Biochemist: The target is a coenzyme Q-binding protein COQ10 START domain-containing protein: MPHVEVELPVTAPPETAWPVVLDVLGYPACMESVDSVELVEQADDTHRTTAWSVRLEGSVLRWVETEVIDHAARRFDFEQLTGDLGAFAGHWAVTPAPGGGSTVALHVDFDLGIPLLADMLNPVAADALRDSAAQMLGALEQRMLAGAEGAAR

The starting design is a 69-residue minibinder: MKEELKEKKEEIEEKLIILADYLEEARKEKKYNNKGLRVIRRLIVKLMIELIKEYRKVEKEEKEVEKKE

In silico complex, binder last:
């Protein structure tokens, strides 16, 4: 299964960065590529189901995913229930970095659902997903910087 | 009906092969990331995504036909 991962070092400490990463309902406000994120169900504090509409290279992809949130580890794992692509799963994570900041990471494993063409298509899809993921992380960093100005005082 | 869905999938596969071959040849070029090739790459990737979505719709139809048989 092909794997994409993107990381971004940010100056925000983990306790500041994690709530920003976890607030997926806020992503459309700061990310041009994310048209919508809707809460489908919150079964408890650690189990959430969300519906996404995201642009990838100008195409709109829609899916529903389940999320398992580990607040202590500052990580949530997601898995597609239904959607436009074959399957995907992965996680968002915030880990401490030297100097008091954080590393924000997104890891995705995906399956396009076309086994005969996987070798030809996977590098192209991985590049597009990597580019999209990098843009999302940059937007979250900008959001963290806006909030961190008050904390740094 | 099953034959028609199989033909649809084969047609989509053929289109995806052509697009993927073009992009793979472009990836080998030293100019892969230049501005003009990035614009063309994005357009082709958009077409490939739409074809993948269509392929999966046909597969769902195949599953429903097989359940009826």
């Amino acid at each position: 299964m092909p794997h994409v991962e993107v990381e971004l070092p940010v100056t925000a400490p983990p306790e500041t960065a994690w709530p920003v990463v976890l607030d997926v309902l806020g992503y459309p406000a700061c990310m041009e590529s994310v048209d919508s994120v809707e809460l489908v169900e919150q079964a408890d504090d650690t189990h959430r189901t969300t519906a996404w509409s995201v642009r990838l290279e100008g195409s709109v992809l829609r899916w529903v995913e389940t999320e398992v949130i580990d607040h202590a580890a500052r990580r949530f794992d997601f898995e597609q229930l239904t959607g436009d692509l074959g399957a995907f799963a992965g996680h968002w994570a915030v880990t401490p970095a030297p100097g008091g900041g954080s590393t924000v990471a997104l890891h995705v494993d995906f399956d396009l659902g076309i086994p005969l063409l996987a070798d030809m298509l996977n590098p192209v899809a991985a590049d597009a997903l990597r580019d999209s993921a990098a843009q999302m992380l940059g937007a979250l960093e900008q959001r963290m910087l806006a909030g961190a100005e008050g904390a740094a005082r | 009906m099953k034959e028609e869905l199989k033909e649809k999938k084969e047609e989509i596969e053929e289109k995806l092969i052509i697009l993927a071959d073009y992009l793979e040849e472009a990836r080998k070029e030293k100019k892969y990331n230049n501005k003009g090739l990035r614009v063309i790459r994005r357009l082709i990737v958009k077409l490939m995504i739409e074809l993948i979505k269509e392929y999966r719709k046909v597969e769902k139809e195949e599953k429903e036909v097989e359940k009826k048989e």

How does it sit?

Structural biologist: Its first helix lies against target Leu117, Met120, Leu121 and Val124. Its second shares that hydrophobic patch and reaches the target's Leu56–Val60 stretch and loops around Asp84 and Ile114. All structures and binding changes here are computed, not measured.

Biochemist: Tell me if Ile18→Thr, Arg42→His and Ile49→Phe compromise binding. Ile18 has no steady contact, Arg42 salt-bridges target Glu57, and Ile49 touches target Leu56 and Ser59.

Structural biologist: They don't; predicted binding strengthens, making this candidate the parent for further mutations. His42 hydrogen-bonds to target Glu57, while Phe49 meets target Leu56, Ala125 and Ala128. The ring may fill hydrophobic space better, though its effect isn't isolated.

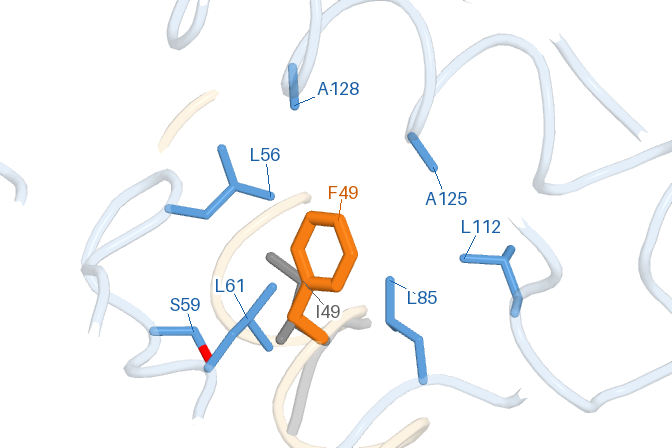
Ile49→Phe near target Leu56, Ala125 and Ala128, with the old side chain gray, the new orange and target residues blue. The close-ups each come from a single predicted structure, whose polar contacts are dashed; a bond that most other predictions lack is treated as absent in the text.

Biochemist: Would you order Leu16→Glu, Arg41→Met and Lys53→Glu? Leu16 touches target Leu117 and Leu121, Arg41 pairs with target Glu57, and Lys53 contacts target Ser59–Leu61 and Asp84.

Structural biologist: No; predicted binding drops sharply. No reliable pose emerges, but carboxylates plausibly suit neither the target's leucines nor its Asp84.

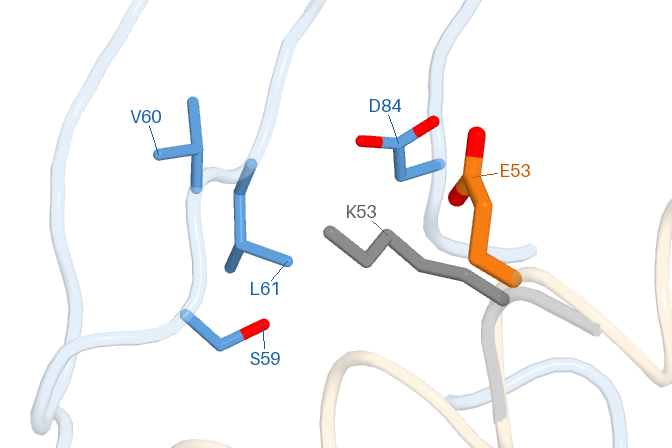
Lys53→Glu overlaid on the parent's pose, near target Ser59, Val60, Leu61 and Asp84.

Biochemist: What's your verdict on Leu16→Ala with Lys46→Tyr? Leu16 lies against those leucines, Lys46 against target Gly58 and Ser59.

Structural biologist: Unfavourable; modelled binding goes down. Tyr46 keeps the same neighbours, but Ala16 no longer reaches target Leu121, probably loosening the hydrophobic packing.

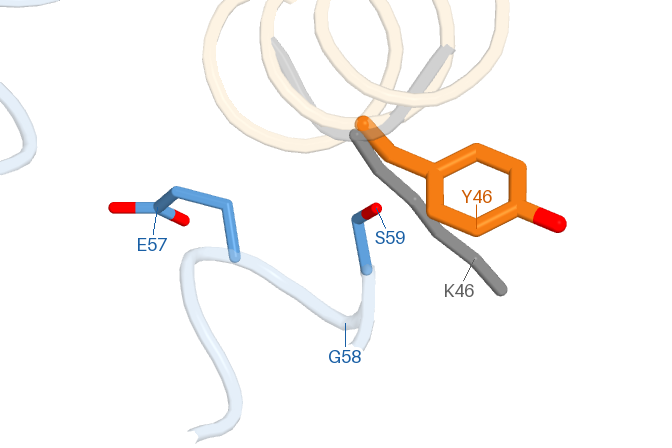
Lys46→Tyr beside target Glu57, Gly58 and Ser59.

Biochemist: Do Glu50→Asp, Arg56→Gln and Glu64→Ala tighten binding? Glu50 hydrogen-bonds to target Ser59, Arg56 to the target backbone at Asp84 and Leu85; Glu64 lacks a steady partner.

Structural biologist: No, predicted binding is essentially unchanged, so the parent stays. Asp50 keeps its bond, and Gln56 bonds to the target backbone at Leu112 and Gly113, perhaps an even trade.

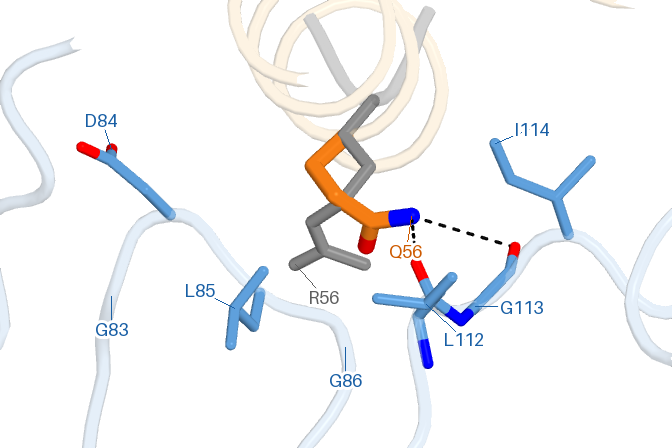
Arg56→Gln among target Asp84, Leu85, Leu112 and Gly113.

Biochemist: Is Ala20→Leu with Arg56→Gln worse than the parent? Ala20, on the first helix, touches target Met120; Arg56 holds the target's Asp84 loop.

Structural biologist: Yes, far worse in prediction. The binder shifts, leaving neither residue steadily engaged. Gln56 is tolerated in the previous candidate, so suspicion falls on Leu20 or the combination.

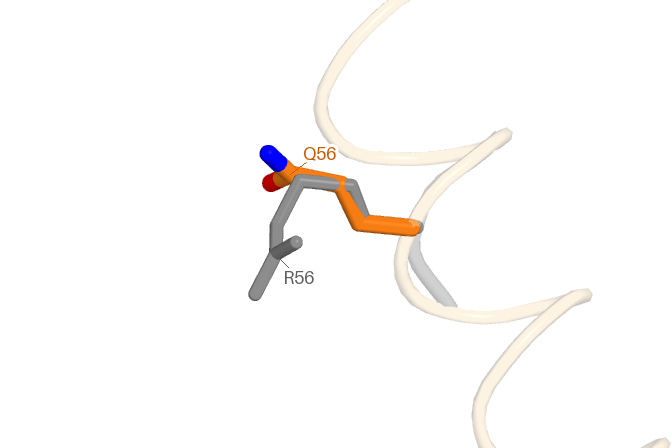
Arg56→Gln with the parent overlaid on the new pose and no target residue nearby.

Biochemist: Do Lys53→Arg and Tyr55→Trp compromise binding? Lys53 hydrogen-bonds to target Ser59 and Val60, and Tyr55 rests against target Ile114.

Structural biologist: Yes, computed binding suffers. Arg53 gains a salt bridge to target Asp84 and Trp55 adds target Pro115, but binder Glu50 loses target Ser59, which may outweigh those gains.

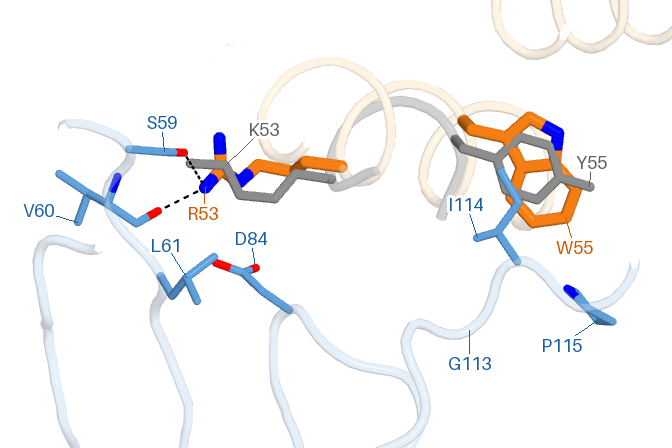
Lys53→Arg and Tyr55→Trp with target Ser59, Asp84, Ile114 and Pro115.

Biochemist: Suppose I order Ala20→Tyr with Glu59→Asp: better or worse? Ala20 touches target Met120, while Glu59 grazes target Gly113.

Structural biologist: Better; predicted binding improves, and this becomes the parent. Tyr20 spans target Met120 and Val124, while Asp59 makes no steady contact. The flat ring probably covers more of that hydrophobic helix.

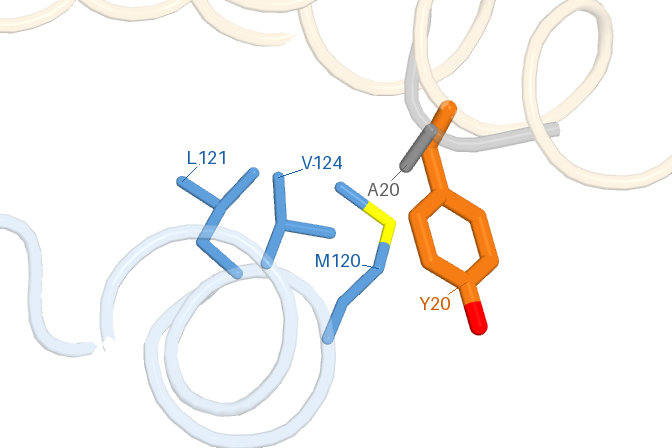
Ala20→Tyr beside target Met120, Leu121 and Val124.

Biochemist: How do you judge Ile17→Glu, Phe49→Tyr and Ile52→Arg? Ile17 touches target Leu117 and Met120; Phe49, target Leu56, Ala125 and Ala128; Ile52, target Leu121.

Structural biologist: Unfavourably; expected binding falls. The pose changes and these positions disengage, plausibly because polar and charged groups are costly to bury against nonpolar side chains.

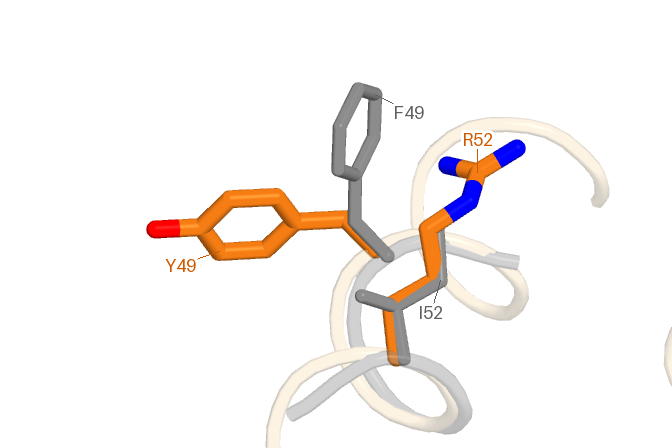
Phe49→Tyr and Ile52→Arg with the parent overlaid on the new pose and no target residue nearby.

Biochemist: Is binding tighter with Lys46→Asn, Glu50→Lys and Lys53→Arg? All the old side chains contact target Ser59.

Structural biologist: No, it's predicted to be weaker. Asn46 bonds to the target's Glu57 backbone and Arg53 keeps lysine's partners, but Lys50 only brushes target Ser59. Losing that hydrogen bond may matter again, although both candidates also share Arg53.

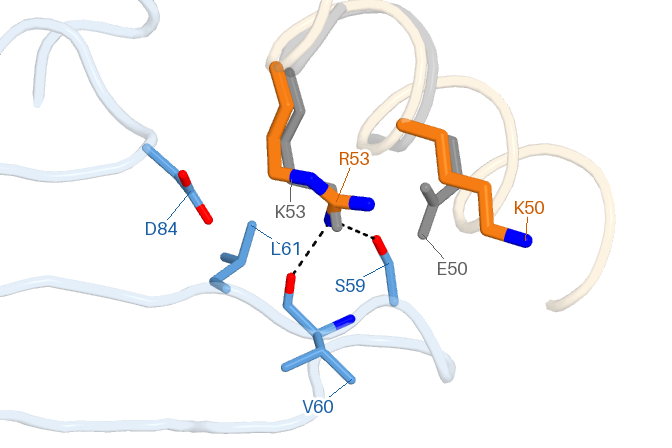
Lys53→Arg and Glu50→Lys near target Ser59, Val60, Leu61 and Asp84.

Biochemist: Are Tyr20→Asp, His42→Met and Ile52→Asp worse than the parent? Tyr20 covers target Met120 and Val124, His42 bonds to target Glu57, and Ile52 meets target Leu121.

Structural biologist: Yes, modelled binding is much worse. In an altered pose, Met42 skims target Glu57 and Ser59, and neither aspartate holds a contact. The hydrophobic patch likely disfavours their charge.

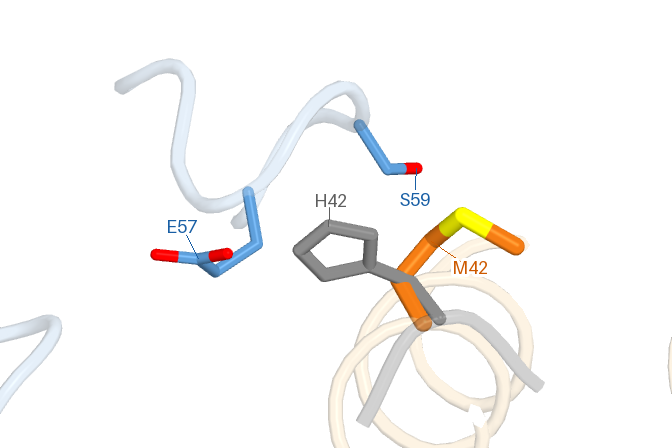
His42→Met near target Glu57 and Ser59, with the parent overlaid on the new pose.

Biochemist: Tell me whether Tyr20→Arg, Lys46→Arg and Glu50→Tyr compromise binding. Tyr20 sits on that patch; Lys46 and Glu50 meet target Ser59.

Structural biologist: Yes, severely, by prediction. Arg20 contacts target Met120 and Leu121, Arg46 keeps target Gly58, and Tyr50 hardly reaches target Ser59. Binder Val45, Phe49 and Ile52 each lose packing, which may contribute despite gains elsewhere.

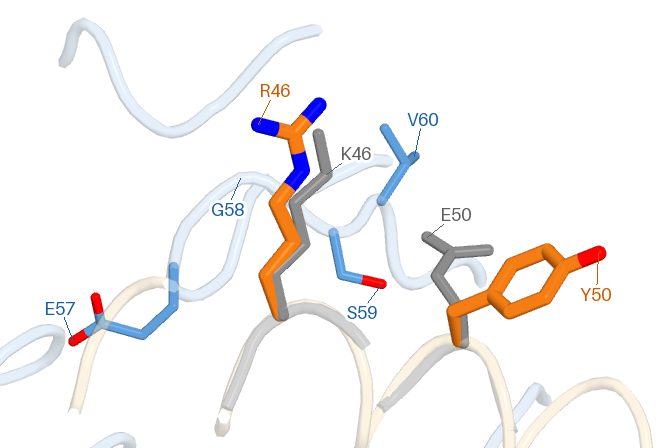
Lys46→Arg and Glu50→Tyr along target Glu57–Val60.

Biochemist: Is a candidate with Ile17→Leu, Met48→Trp and Arg56→Tyr worth ordering? Ile17 touches target Leu117 and Met120; Met48, target Val124; Arg56, the target's Asp84 loop and Gly113.

Structural biologist: No; predicted binding drops steeply. The binder sits differently, with none of these positions engaged. The bulky rings may not fit, but no single mutation can be blamed.

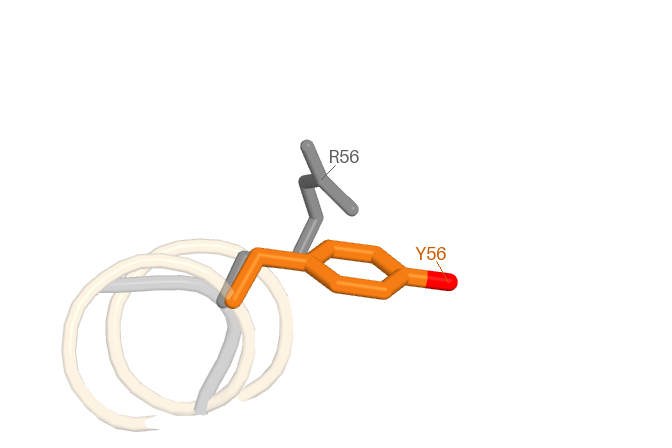
Arg56→Tyr with the parent overlaid on the new pose and no target residue nearby.

Biochemist: Your verdict on Arg41→Lys, Lys46→His and Met48→Ile? Arg41 now lacks a steady partner, Lys46 touches target Gly58 and Ser59, and Met48 touches target Val124.

Structural biologist: Favourable; computed binding goes up, giving a new parent. His46 adds hydrogen bonds to the target backbone at Glu57 and Ser59. These may explain the gain, since Lys41 stays unengaged and Ile48 only grazes the target.

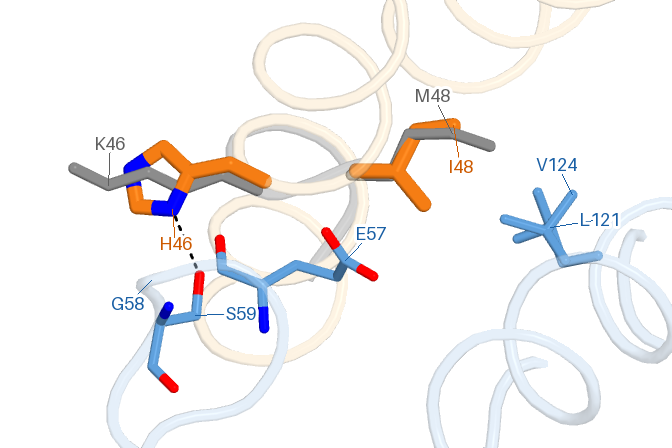
Lys46→His and Met48→Ile with target Glu57–Ser59, Leu121 and Val124.

Biochemist: Do Ile17→Thr, Lys31→Ile and Arg56→Gln give tighter binding? Ile17 touches target Leu117 and Met120, Arg56 touches target Leu85 and Gly113, and Lys31, in the binder's loop, is unengaged.

Structural biologist: No; modelled binding is weaker. Gln56 again finds backbone partners, but Thr17 loses target Leu117, and binder Arg27 loses its salt bridge to target Asp127. Threonine may be too small and polar here.

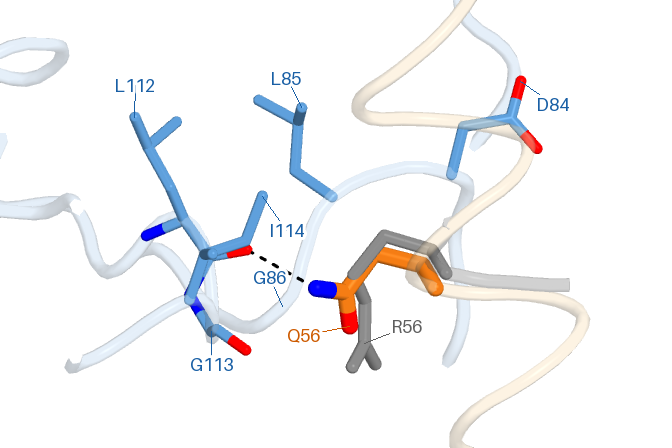
Arg56→Gln near target Asp84, Leu85, Leu112 and Gly113.

Biochemist: Is Glu24→Met with Asn34→Lys worse? They sit in the first helix and the loop, without steady target contacts.

Structural biologist: No, the predictions are comparable, and the parent stays. Neither replacement engages the target, which probably explains it.

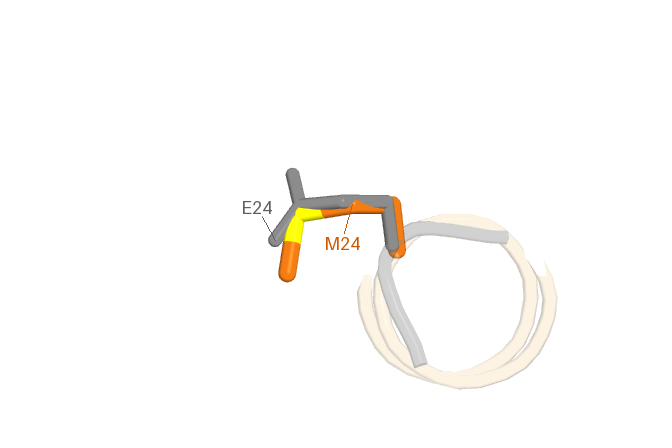
Glu24→Met, with no target residue close enough to draw.

Biochemist: Do Ile17→Tyr, Tyr55→Lys and Arg56→Ile compromise binding? Ile17 meets target Leu117 and Met120; Tyr55, target Ile114; Arg56, target Leu85 and Gly113.

Structural biologist: Yes, the predicted loss is large. Lys55 keeps target Ile114 and Ile56 touches target Asp84 and Leu85, but Tyr17 misses target Leu117, and binder Arg27's salt bridge disappears. These changes don't fully explain such a drop.

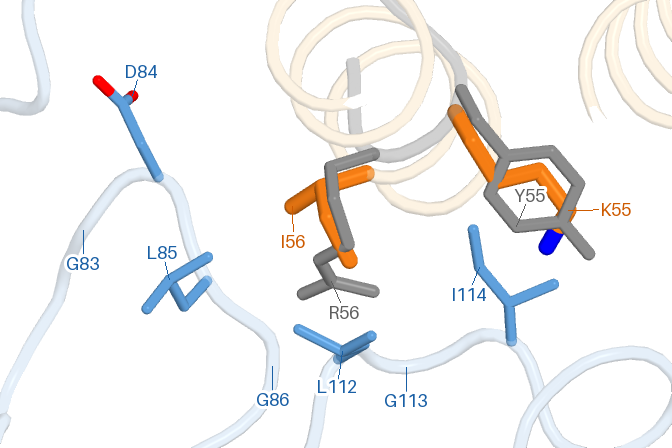
Arg56→Ile and Tyr55→Lys near target Asp84, Leu85, Gly113 and Ile114.

Biochemist: If I order Glu50→Asp, Val65→Ala and Glu69→Gln, is binding better or worse? Only Glu50 has a steady partner, target Ser59.

Structural biologist: Neither; it's predicted to be about the same, so the parent stays. Asp50 preserves the hydrogen bond, suggesting either carboxylate serves.

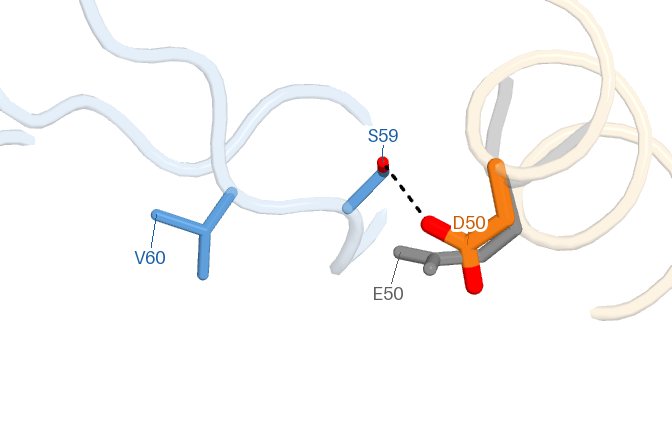
Glu50→Asp beside target Ser59 and Val60.

Biochemist: Which design comes out best?

Structural biologist: The one carrying Ile18→Thr, Ala20→Tyr, Arg41→Lys, Arg42→His, Lys46→His, Met48→Ile, Ile49→Phe and Glu59→Asp. It has a confidently modelled interface and far better predicted binding than the start: MKEELKEKKEEIEEKLITLYDYLEEARKEKKYNNKGLRVIKHLIVHLIFELIKEYRKVDKEEKEVEKKE

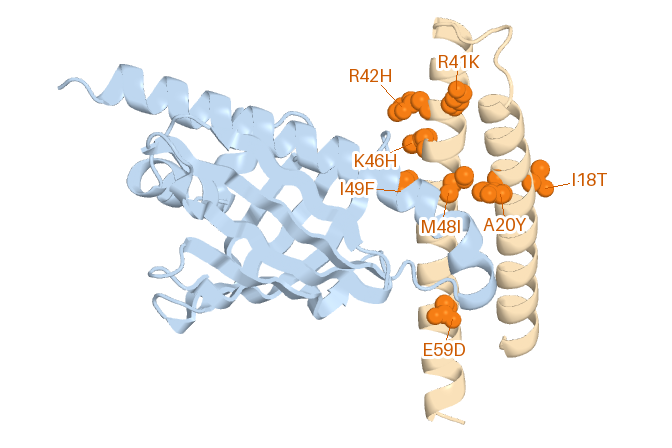
The final complex, with the target pale blue, the binder pale orange and mutated side chains as orange spheres.

Biochemist: So what does this target want from a binder?

Structural biologist: The predictions favour hydrophobic cover for the target's Leu117–Ala128 surface: aliphatic Leu16, Ile17 and Ile52 on the binder, plus aromatic Tyr20 and Phe49. Around that core, they favour His42 and His46 hydrogen-bonding to target Glu57–Ser59, a carboxylate at binder position 50 for target Ser59, and Arg27 opposite target Asp127. Binder Lys53, Tyr55 and Arg56 hold the neighbouring target loops, with glutamine sometimes tolerated at 56.

Because the mutations come in groups, individual preferences are inferences. The predictions argue against putting charge in the hydrophobic core, shrinking binder Leu16 or Ile17, or giving up position 50's hydrogen bond. Extra bulk needs the appropriate shape: at binder position 20, tyrosine accompanies a predicted gain and leucine a large loss.